Engineer: How does a small helical protein grip a surface crowded with carboxylates, which are costly to pull out of water? That is the problem at this site on a nuclease inhibitor from Deinococcus.

The target sequence: MTPPPPIGIQPAPDDLARFAEAAGVTPLTLDLTRVDGRAELMSALARDLRLPAYFGRNWDALYDLLTDPDATPPAALHLLGWPDFQARHPQLAQALHDTLTDAQTSNAETGRALWVLA

The starting minibinder: MEEELRRKVEYLKRLREREEVDKEELFSIFDYIVFNKVDLIEDLDLALDIIYQPRRLFDKFKLSKYPRYREYMSILKARIEELHEERQARQ

Folding the sequences together gives this model.
């Protein structure tokens, strides 16, 4: 029996793929290292999380898809470049963090694992 | 006119900020949108903005266990798929 993921950002493991295999989830990496603004962030989210083409490119749309088992798998989501992104875009980082933690809470209530790692 | 529905979406967004909600009011609003108006929605972006509301509201207020919630989501998702296919066909 696998305990549910803690809510909030946890330290990234040395080997994301090995962690994800052990946890029975899909490894995903959101590359924030070259993201410079909201539009680029939404594009990175769509690409790196493999969101469907109808992704509405806003926070409610992200929450909807992260909590929909038909749209996204249980996952270990690595936020690559998170501390630098927080420093460069603190308001966007806060909104992303809030959306991810809300999605984690919702997924936990339905038995779906969403790890957020940085 | 979809203008009425846009006003209802703005009201629902305000309810998301509250600490408490009237459950019966919430069901009444979504009964209206989903059972009376959903087939009249022609704007995919409006349909998407509508489906975001029950997911947020029912999660926040711990109401997603009610069968009516699943019915709302099923109907709204089907409408979104129809509208998305229609937009794609026009491309």
């Amino acid at each position: 029996m696998t305990p549910p993921p803690p809510i909030g950002i946890q330290p990234a493991p040395d080997d994301l793929a090995r962690f994800a295999e052990a946890a029975g989830v899909t490894p995903l990496t959101l590359d924030l290292t070259r993201v410079d603004g909201r539009a680029e962030l939404m594009s990175a989210l769509a690409r790196d999380l493999r969101l469907p083409a109808y992704f509405g490119r806003n926070w409610d749309a992200l929450y909807d898809l992260l909590t929909d088992p038909d749209a996204t798998p249980p996952a270990a989501l690595h936020l690559l470049g998170w501390p630098d992104f927080q420093a460069r875009h603190p308001q966007l980082a806060q909104a992303l963090h809030d959306t991810l933690t809300d999605a984690q809470t919702s997924n936990a209530e339905t038995g779906r694992a969403l790890w957020v790692l940085a | 006119m979809e203008e009425e529905l846009r006003r209802k979406v703005e009201y629902l967004k305000r309810l998301r900020e509250r600490e408490e909600v009237d459950k019966e009011e919430l069901f009444s609003i979504f009964d209206y949108i989903v059972f009376n108006k959903v087939d009249l929605i022609e704007d995919l972006d409006l349909a998407l903005d509508i489906i975001y509301q029950p997911r947020r509201l029912f999660d926040k207020f711990k109401l997603s266990k009610y069968p009516r919630y699943r019915e709302y989501m099923s109907i709204l998702k089907a409408r979104i798929e129809e509208l998305h296919e229609e937009r794609q066909a026009r491309q």

Analyst: Every effect here is judged from a computed structure of the interface, and neither structures nor outcomes are measured in a lab. At the start, binder helix 3 lies across target D60, Y63 and D64, with further contacts from helix 1, helix 4 and a loop. Each trial alters the template, meaning the best design so far.

Engineer: The first trial swaps I to K at position 51 and I to V at position 80. What happens?

Analyst: The design is predicted to bind far better and becomes the template. Neither isoleucine has a steady contact. Now K51 on helix 3 forms a salt bridge with target D64, and V80 on helix 4 rests against target Y54. Either the charge pairing or the nonpolar contact could account for the gain.

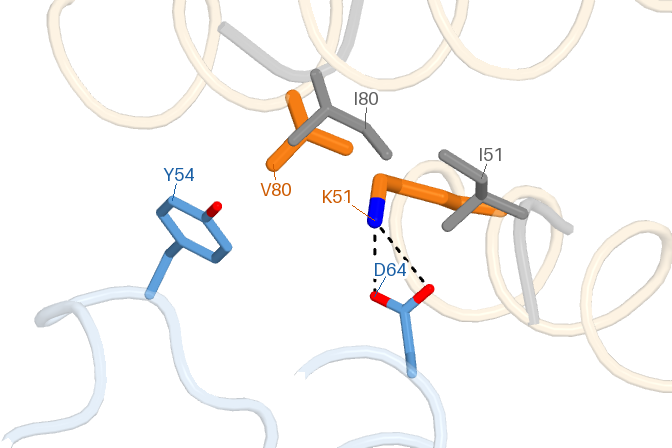
The swaps at 51 and 80 beside target Y54 and D64, with old side chains gray, new ones orange and target residues blue. Each close-up shows one of several predicted models, with close polar atoms joined by dashes; some don't hold up in repeat predictions, and the text doesn't count them.

Engineer: What about F to E at position 35 with H to F at position 84?

Analyst: Predicted binding is far worse, and the binder cannot be placed reliably. In the template, F35 on helix 2 has no steady contact, while H84 on helix 4 leans on target Y54. The new charge might disturb the fold, or the histidine's polar ring might be missed.

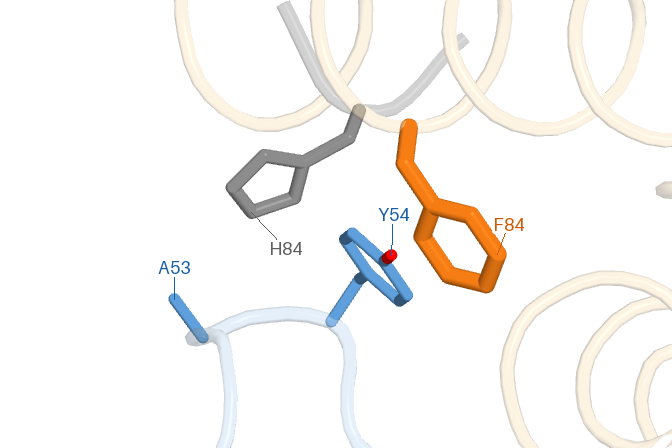
H to F at position 84, overlaid on the template's pose near target A53 and Y54.

Engineer: And R to N at position 56 with V to R at position 80?

Analyst: That pair is predicted to bind far worse, with no trustworthy pose. R56 on helix 3 normally bridges target D60 and D102 and lies against Y63. Asparagine lacks that reach and charge, and a bulky arginine may fit poorly where valine meets target Y54.

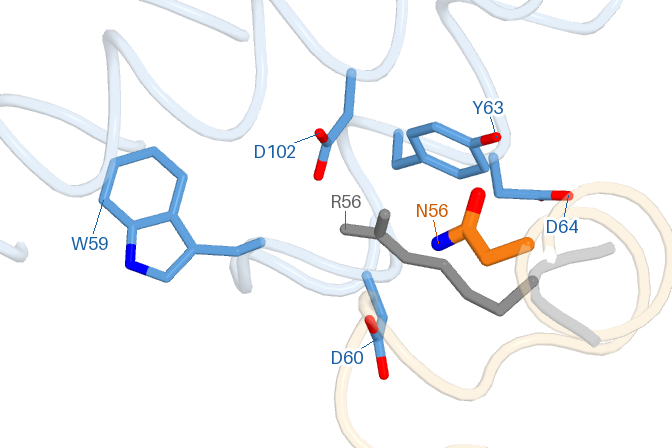
R to N at position 56, overlaid on the template's pose near target D60, Y63 and D102.

Engineer: How about Y to F at position 52 and R to F at position 56?

Analyst: Far worse binding is predicted, and the placement is uncertain. Binder Y52 on helix 3 covers target D60, A61 and D64. Removing its hydroxyl and the charge at 56 probably leaves this acidic patch short of polar partners.

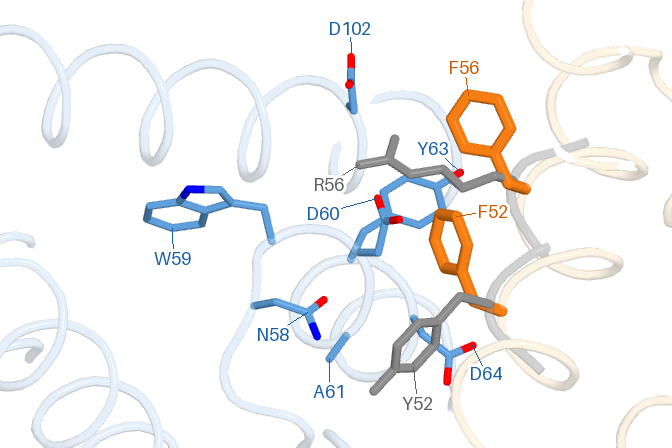
The phenylalanine swaps at 52 and 56, with target D60, A61, Y63, D64 and D102.

Engineer: Take R to K at position 56 and K to R at position 62.

Analyst: This is predicted to bind far worse, although both charges survive. In the binder's loop, R62 pairs with target E109 just as lysine does. K56 keeps target Y63 and D102 but loses D60, suggesting that arginine's broad guanidinium group spans acids that lysine's single amine cannot.

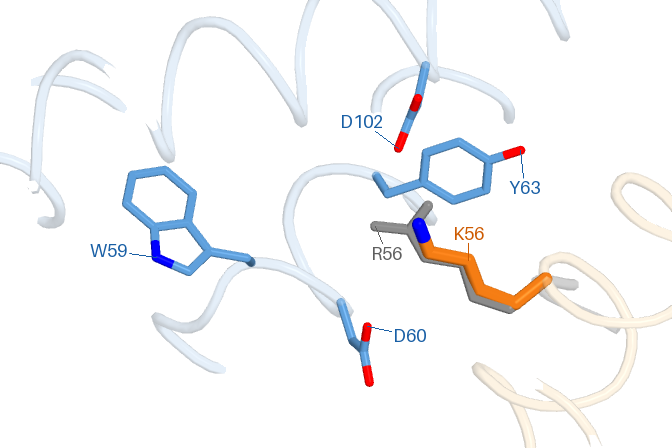
R to K at position 56 among target W59, D60, Y63 and D102.

Engineer: What do K to A at position 8 and Y to E at position 66 do?

Analyst: They make predicted binding far worse. Neither position, on helix 1 and in a loop respectively, holds a target contact before or after, so contacts don't explain it. Both swaps make the binder more negative, which may be unwelcome at an acidic site.

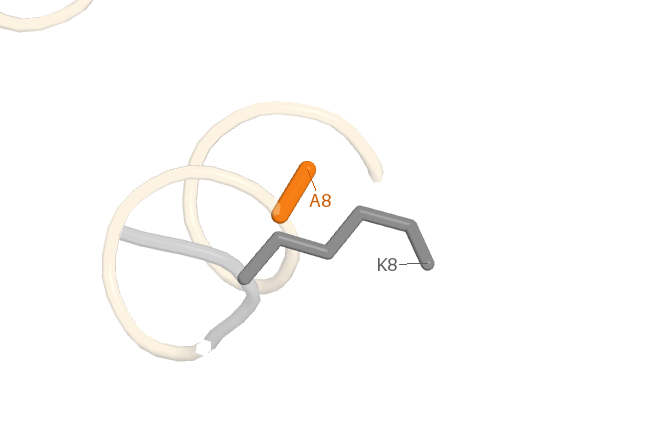
K to A at position 8, with no target residue close enough to draw.

Engineer: And E to R at position 86 alone?

Analyst: Predicted binding is essentially unchanged, so the template stays. Neither side chain on helix 4 engages the target, and extra positive charge apparently isn't enough by itself.

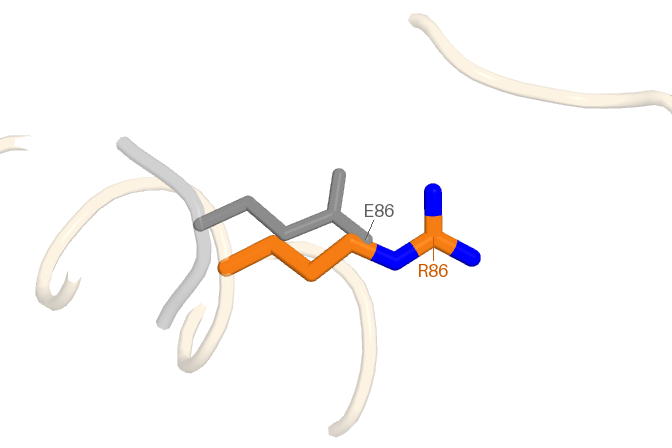
E to R at position 86, with no target residue within drawing range.

Engineer: Suppose Y to F at position 69 accompanies E to R at position 86.

Analyst: That design is predicted to bind better, and both swaps enter the template. Neither helix 4 position has a steady contact, old or new. Since R86 alone is neutral, the gain seems to need F69, alone or in combination, perhaps through packing within the binder.

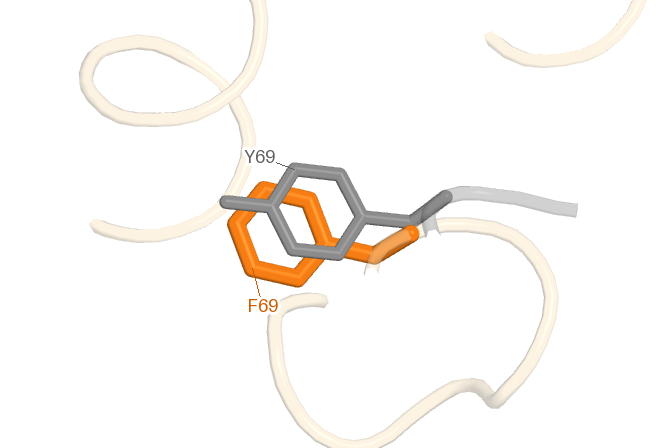
Y to F at position 69, with no target residue near enough to show.

Engineer: What follows from R to H at position 55 and H to I at position 84?

Analyst: The variant is predicted to bind far worse and has no dependable pose. In the template, R55 on helix 3 lies against target Y63 and T67, hydrogen bonding to the threonine's side chain and backbone, while H84 meets target A53 and Y54. Histidine may be too short at 55, and isoleucine may replace a flat ring poorly.

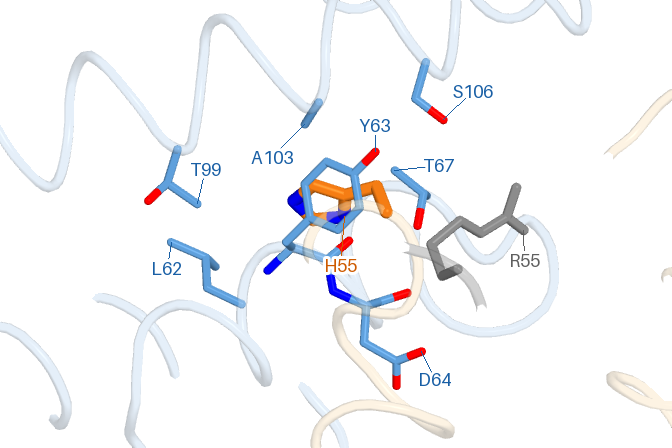
R to H at position 55, overlaid on the template's pose near target Y63, D64 and T67.

Engineer: How does R to K at position 16 fare?

Analyst: Far worse, in predicted binding. Both residues reach from helix 1 to form a salt bridge with target D60, so the contacts leave the drop unexplained. Arginine may offer the carboxylate better hydrogen bonding geometry.

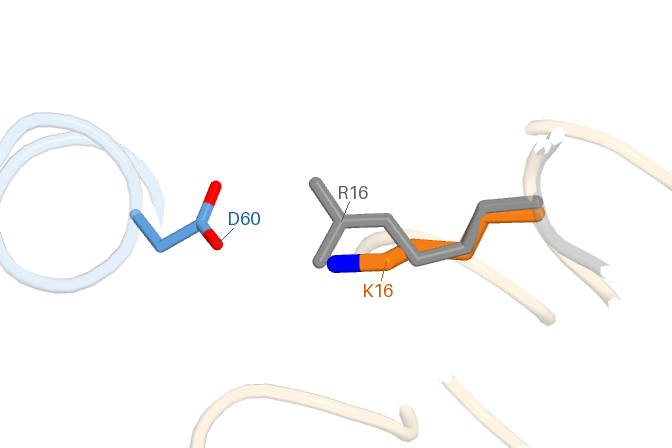
R to K at position 16 beside target D60.

Engineer: Consider K to S at position 51 and K to I at position 77.

Analyst: Binding is predicted to be far worse, and the pose shifts. Binder K51 gives up its salt bridge to target D64, and K77 on helix 4 loses those to target D68 and D70. Serine only grazes D64, and isoleucine brushes target Y54. The lost charge pairing is a likely cause.

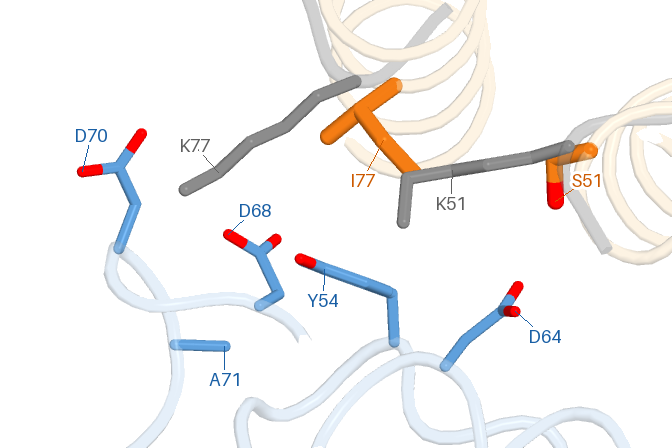
The swaps at 51 and 77, with target Y54, D64, D68 and D70.

Engineer: What about P to A at position 54?

Analyst: It is predicted to bind better and is carried forward. Neither residue has a steady target contact, but binder K51 gains a salt bridge to target D68, and R55 now rests against that aspartate too. Proline disrupts helical hydrogen bonding, so alanine plausibly lets helix 3 present these neighbors better.

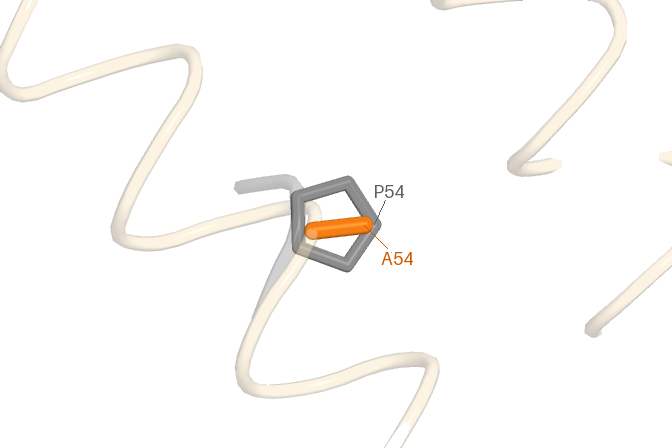
P to A at binder position 54, with no target residue close enough to draw.

Engineer: And R to N at position 16 with M to H at position 73?

Analyst: The prediction is far worse binding. N16 loses the bridge to target D60. On helix 4, M73 only skims target D64, whereas H73 settles against target D68, and binder K51 and R55 lose their D68 contacts. Histidine may be displacing better partners, though the swaps aren't separated.

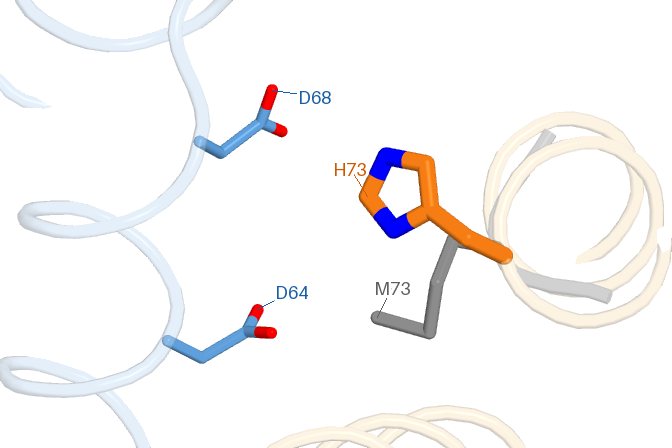
M to H at position 73 near target D64 and D68.

Engineer: What comes of R to K at position 16 plus R to I at position 56?

Analyst: They are predicted to bind far worse. K16 now has no steady contact, and I56 touches target D60 and Y63 without the salt bridges to D60 and D102. Covering a carboxylate with hydrocarbon while removing its positive partners is probably costly.

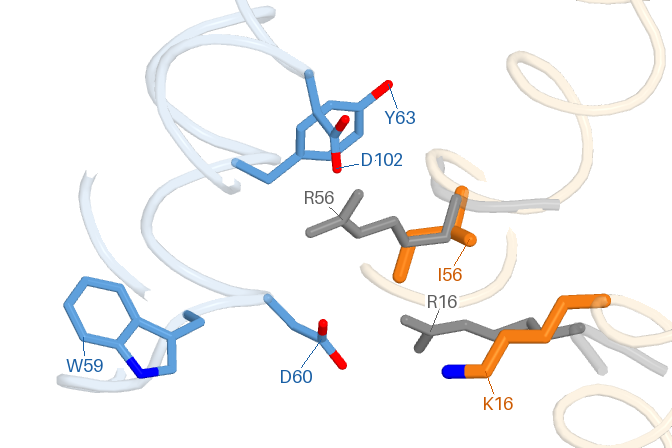
The swaps at 16 and 56, with target W59, D60, Y63 and D102.

Engineer: How about K to L at position 51 and K to F at position 62?

Analyst: Predicted binding gets worse. L51 still lies against target D64 but cannot form salt bridges to it or D68, and F62 hardly reaches target E109, the lysine's partner. Binder R55 gains packing against D64, apparently too little to compensate.

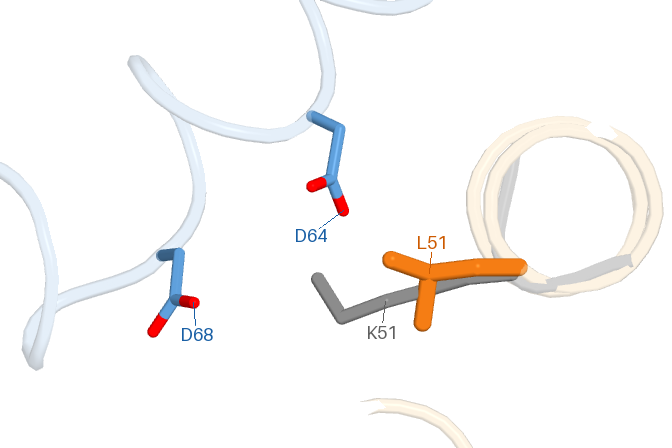
K to L at position 51 beside target D64 and D68.

Engineer: Take R to K at position 56 with H to W at position 84.

Analyst: This one is predicted to bind worse. W84 meets target A53 and Y54 as histidine does, while K56 again keeps target Y63 and D102 but misses D60. That recurring loss makes lysine the likelier cause.

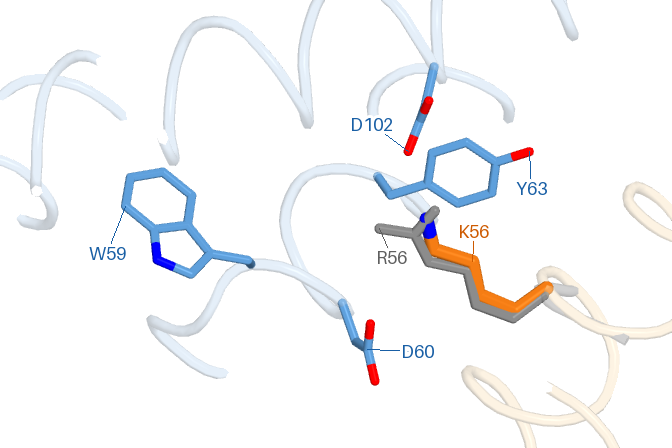
R to K at position 56, with target W59, D60, Y63 and D102.

Engineer: What about L to F at position 12 and V to I at position 80?

Analyst: Predicted binding holds about level, and the template is kept. Position 12 on helix 1 stays out of steady contact, and I80 rests on target Y54 like valine. Tolerance of isoleucine here hints that K51 supplies most of the first trial's gain.

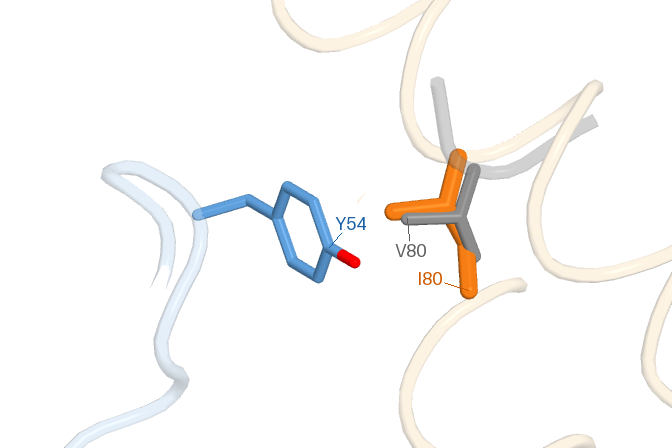
V to I at position 80 beside target Y54.

Engineer: And K to Y at position 51 with R to L at position 56?

Analyst: The design is predicted to bind far worse, with no reliable placement. Neither neutral replacement can reproduce the salt bridges from K51 to target D64 and D68 or from R56 to target D60 and D102, which likely anchor helix 3.

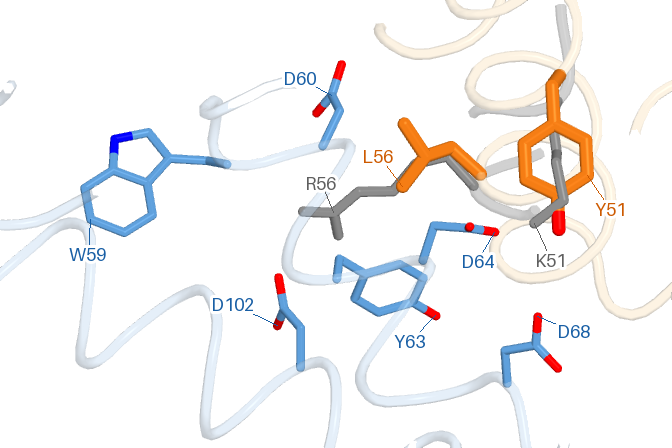
The swaps at 51 and 56 among target D60, Y63, D64, D68 and D102.

Engineer: What does R to M at position 55 do?

Analyst: It makes predicted binding far worse. Methionine still lies against target Y63 and T67, but loses the T67 hydrogen bonds, the D64 salt bridge and the D68 contact. Binder K51 also loses its bridge to D68, and binder D59 ends up near the like charge of target E109. Arginine's polar tip seems to organize this region.

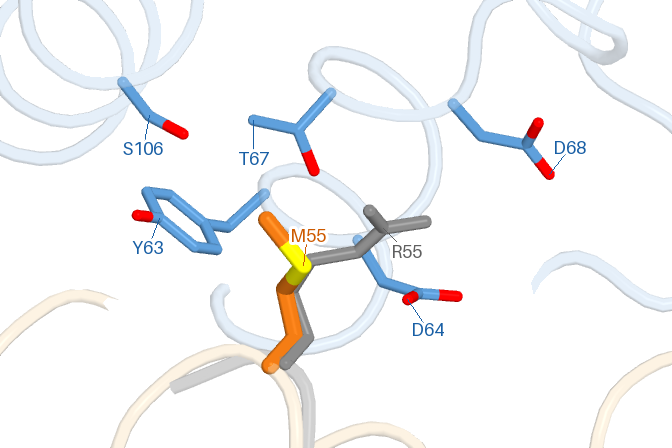
R to M at position 55 among target Y63, D64, T67 and D68.

Engineer: Which design comes out best overall?

Analyst: The one carrying I to K at position 51, P to A at position 54, Y to F at position 69, I to V at position 80 and E to R at position 86. It is predicted to bind far better than the start, with a confidently modelled interface.

Its sequence: MEEELRRKVEYLKRLREREEVDKEELFSIFDYIVFNKVDLIEDLDLALDIKYQARRLFDKFKLSKYPRFREYMSILKARVEELHERRQARQ

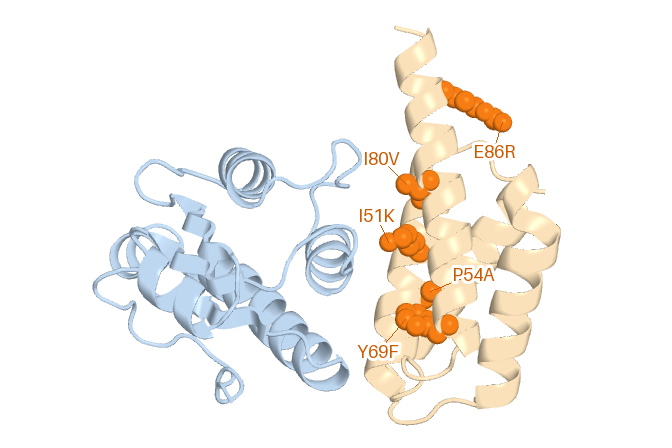
The final complex, with the target pale blue, the binder pale orange and side chains that differ from the start as orange spheres.

Engineer: So what does this target want from a binder?

Analyst: The predictions favor positive side chains placed directly against its acids. They prefer arginine at 16 for target D60, at 55 for target D64 and T67, and probably at 56 for target D60 and D102. Lysine suits 51, facing target D64 and D68. The lysines at 62 and 77 pair with target E109 and with D68 and D70 respectively, though neither is changed alone.

Around those charges, the favored design keeps binder Y52 over target A61, binder D59 hydrogen bonded to target Y63 and S106, and binder L48, V80 and H84 around target Y54, with isoleucine also tolerated at 80. Alanine is preferred to proline within helix 3. The predictions argue against trading salt bridges for hydrophobic contact, treating lysine as interchangeable with arginine and, more tentatively, making the binder more negative.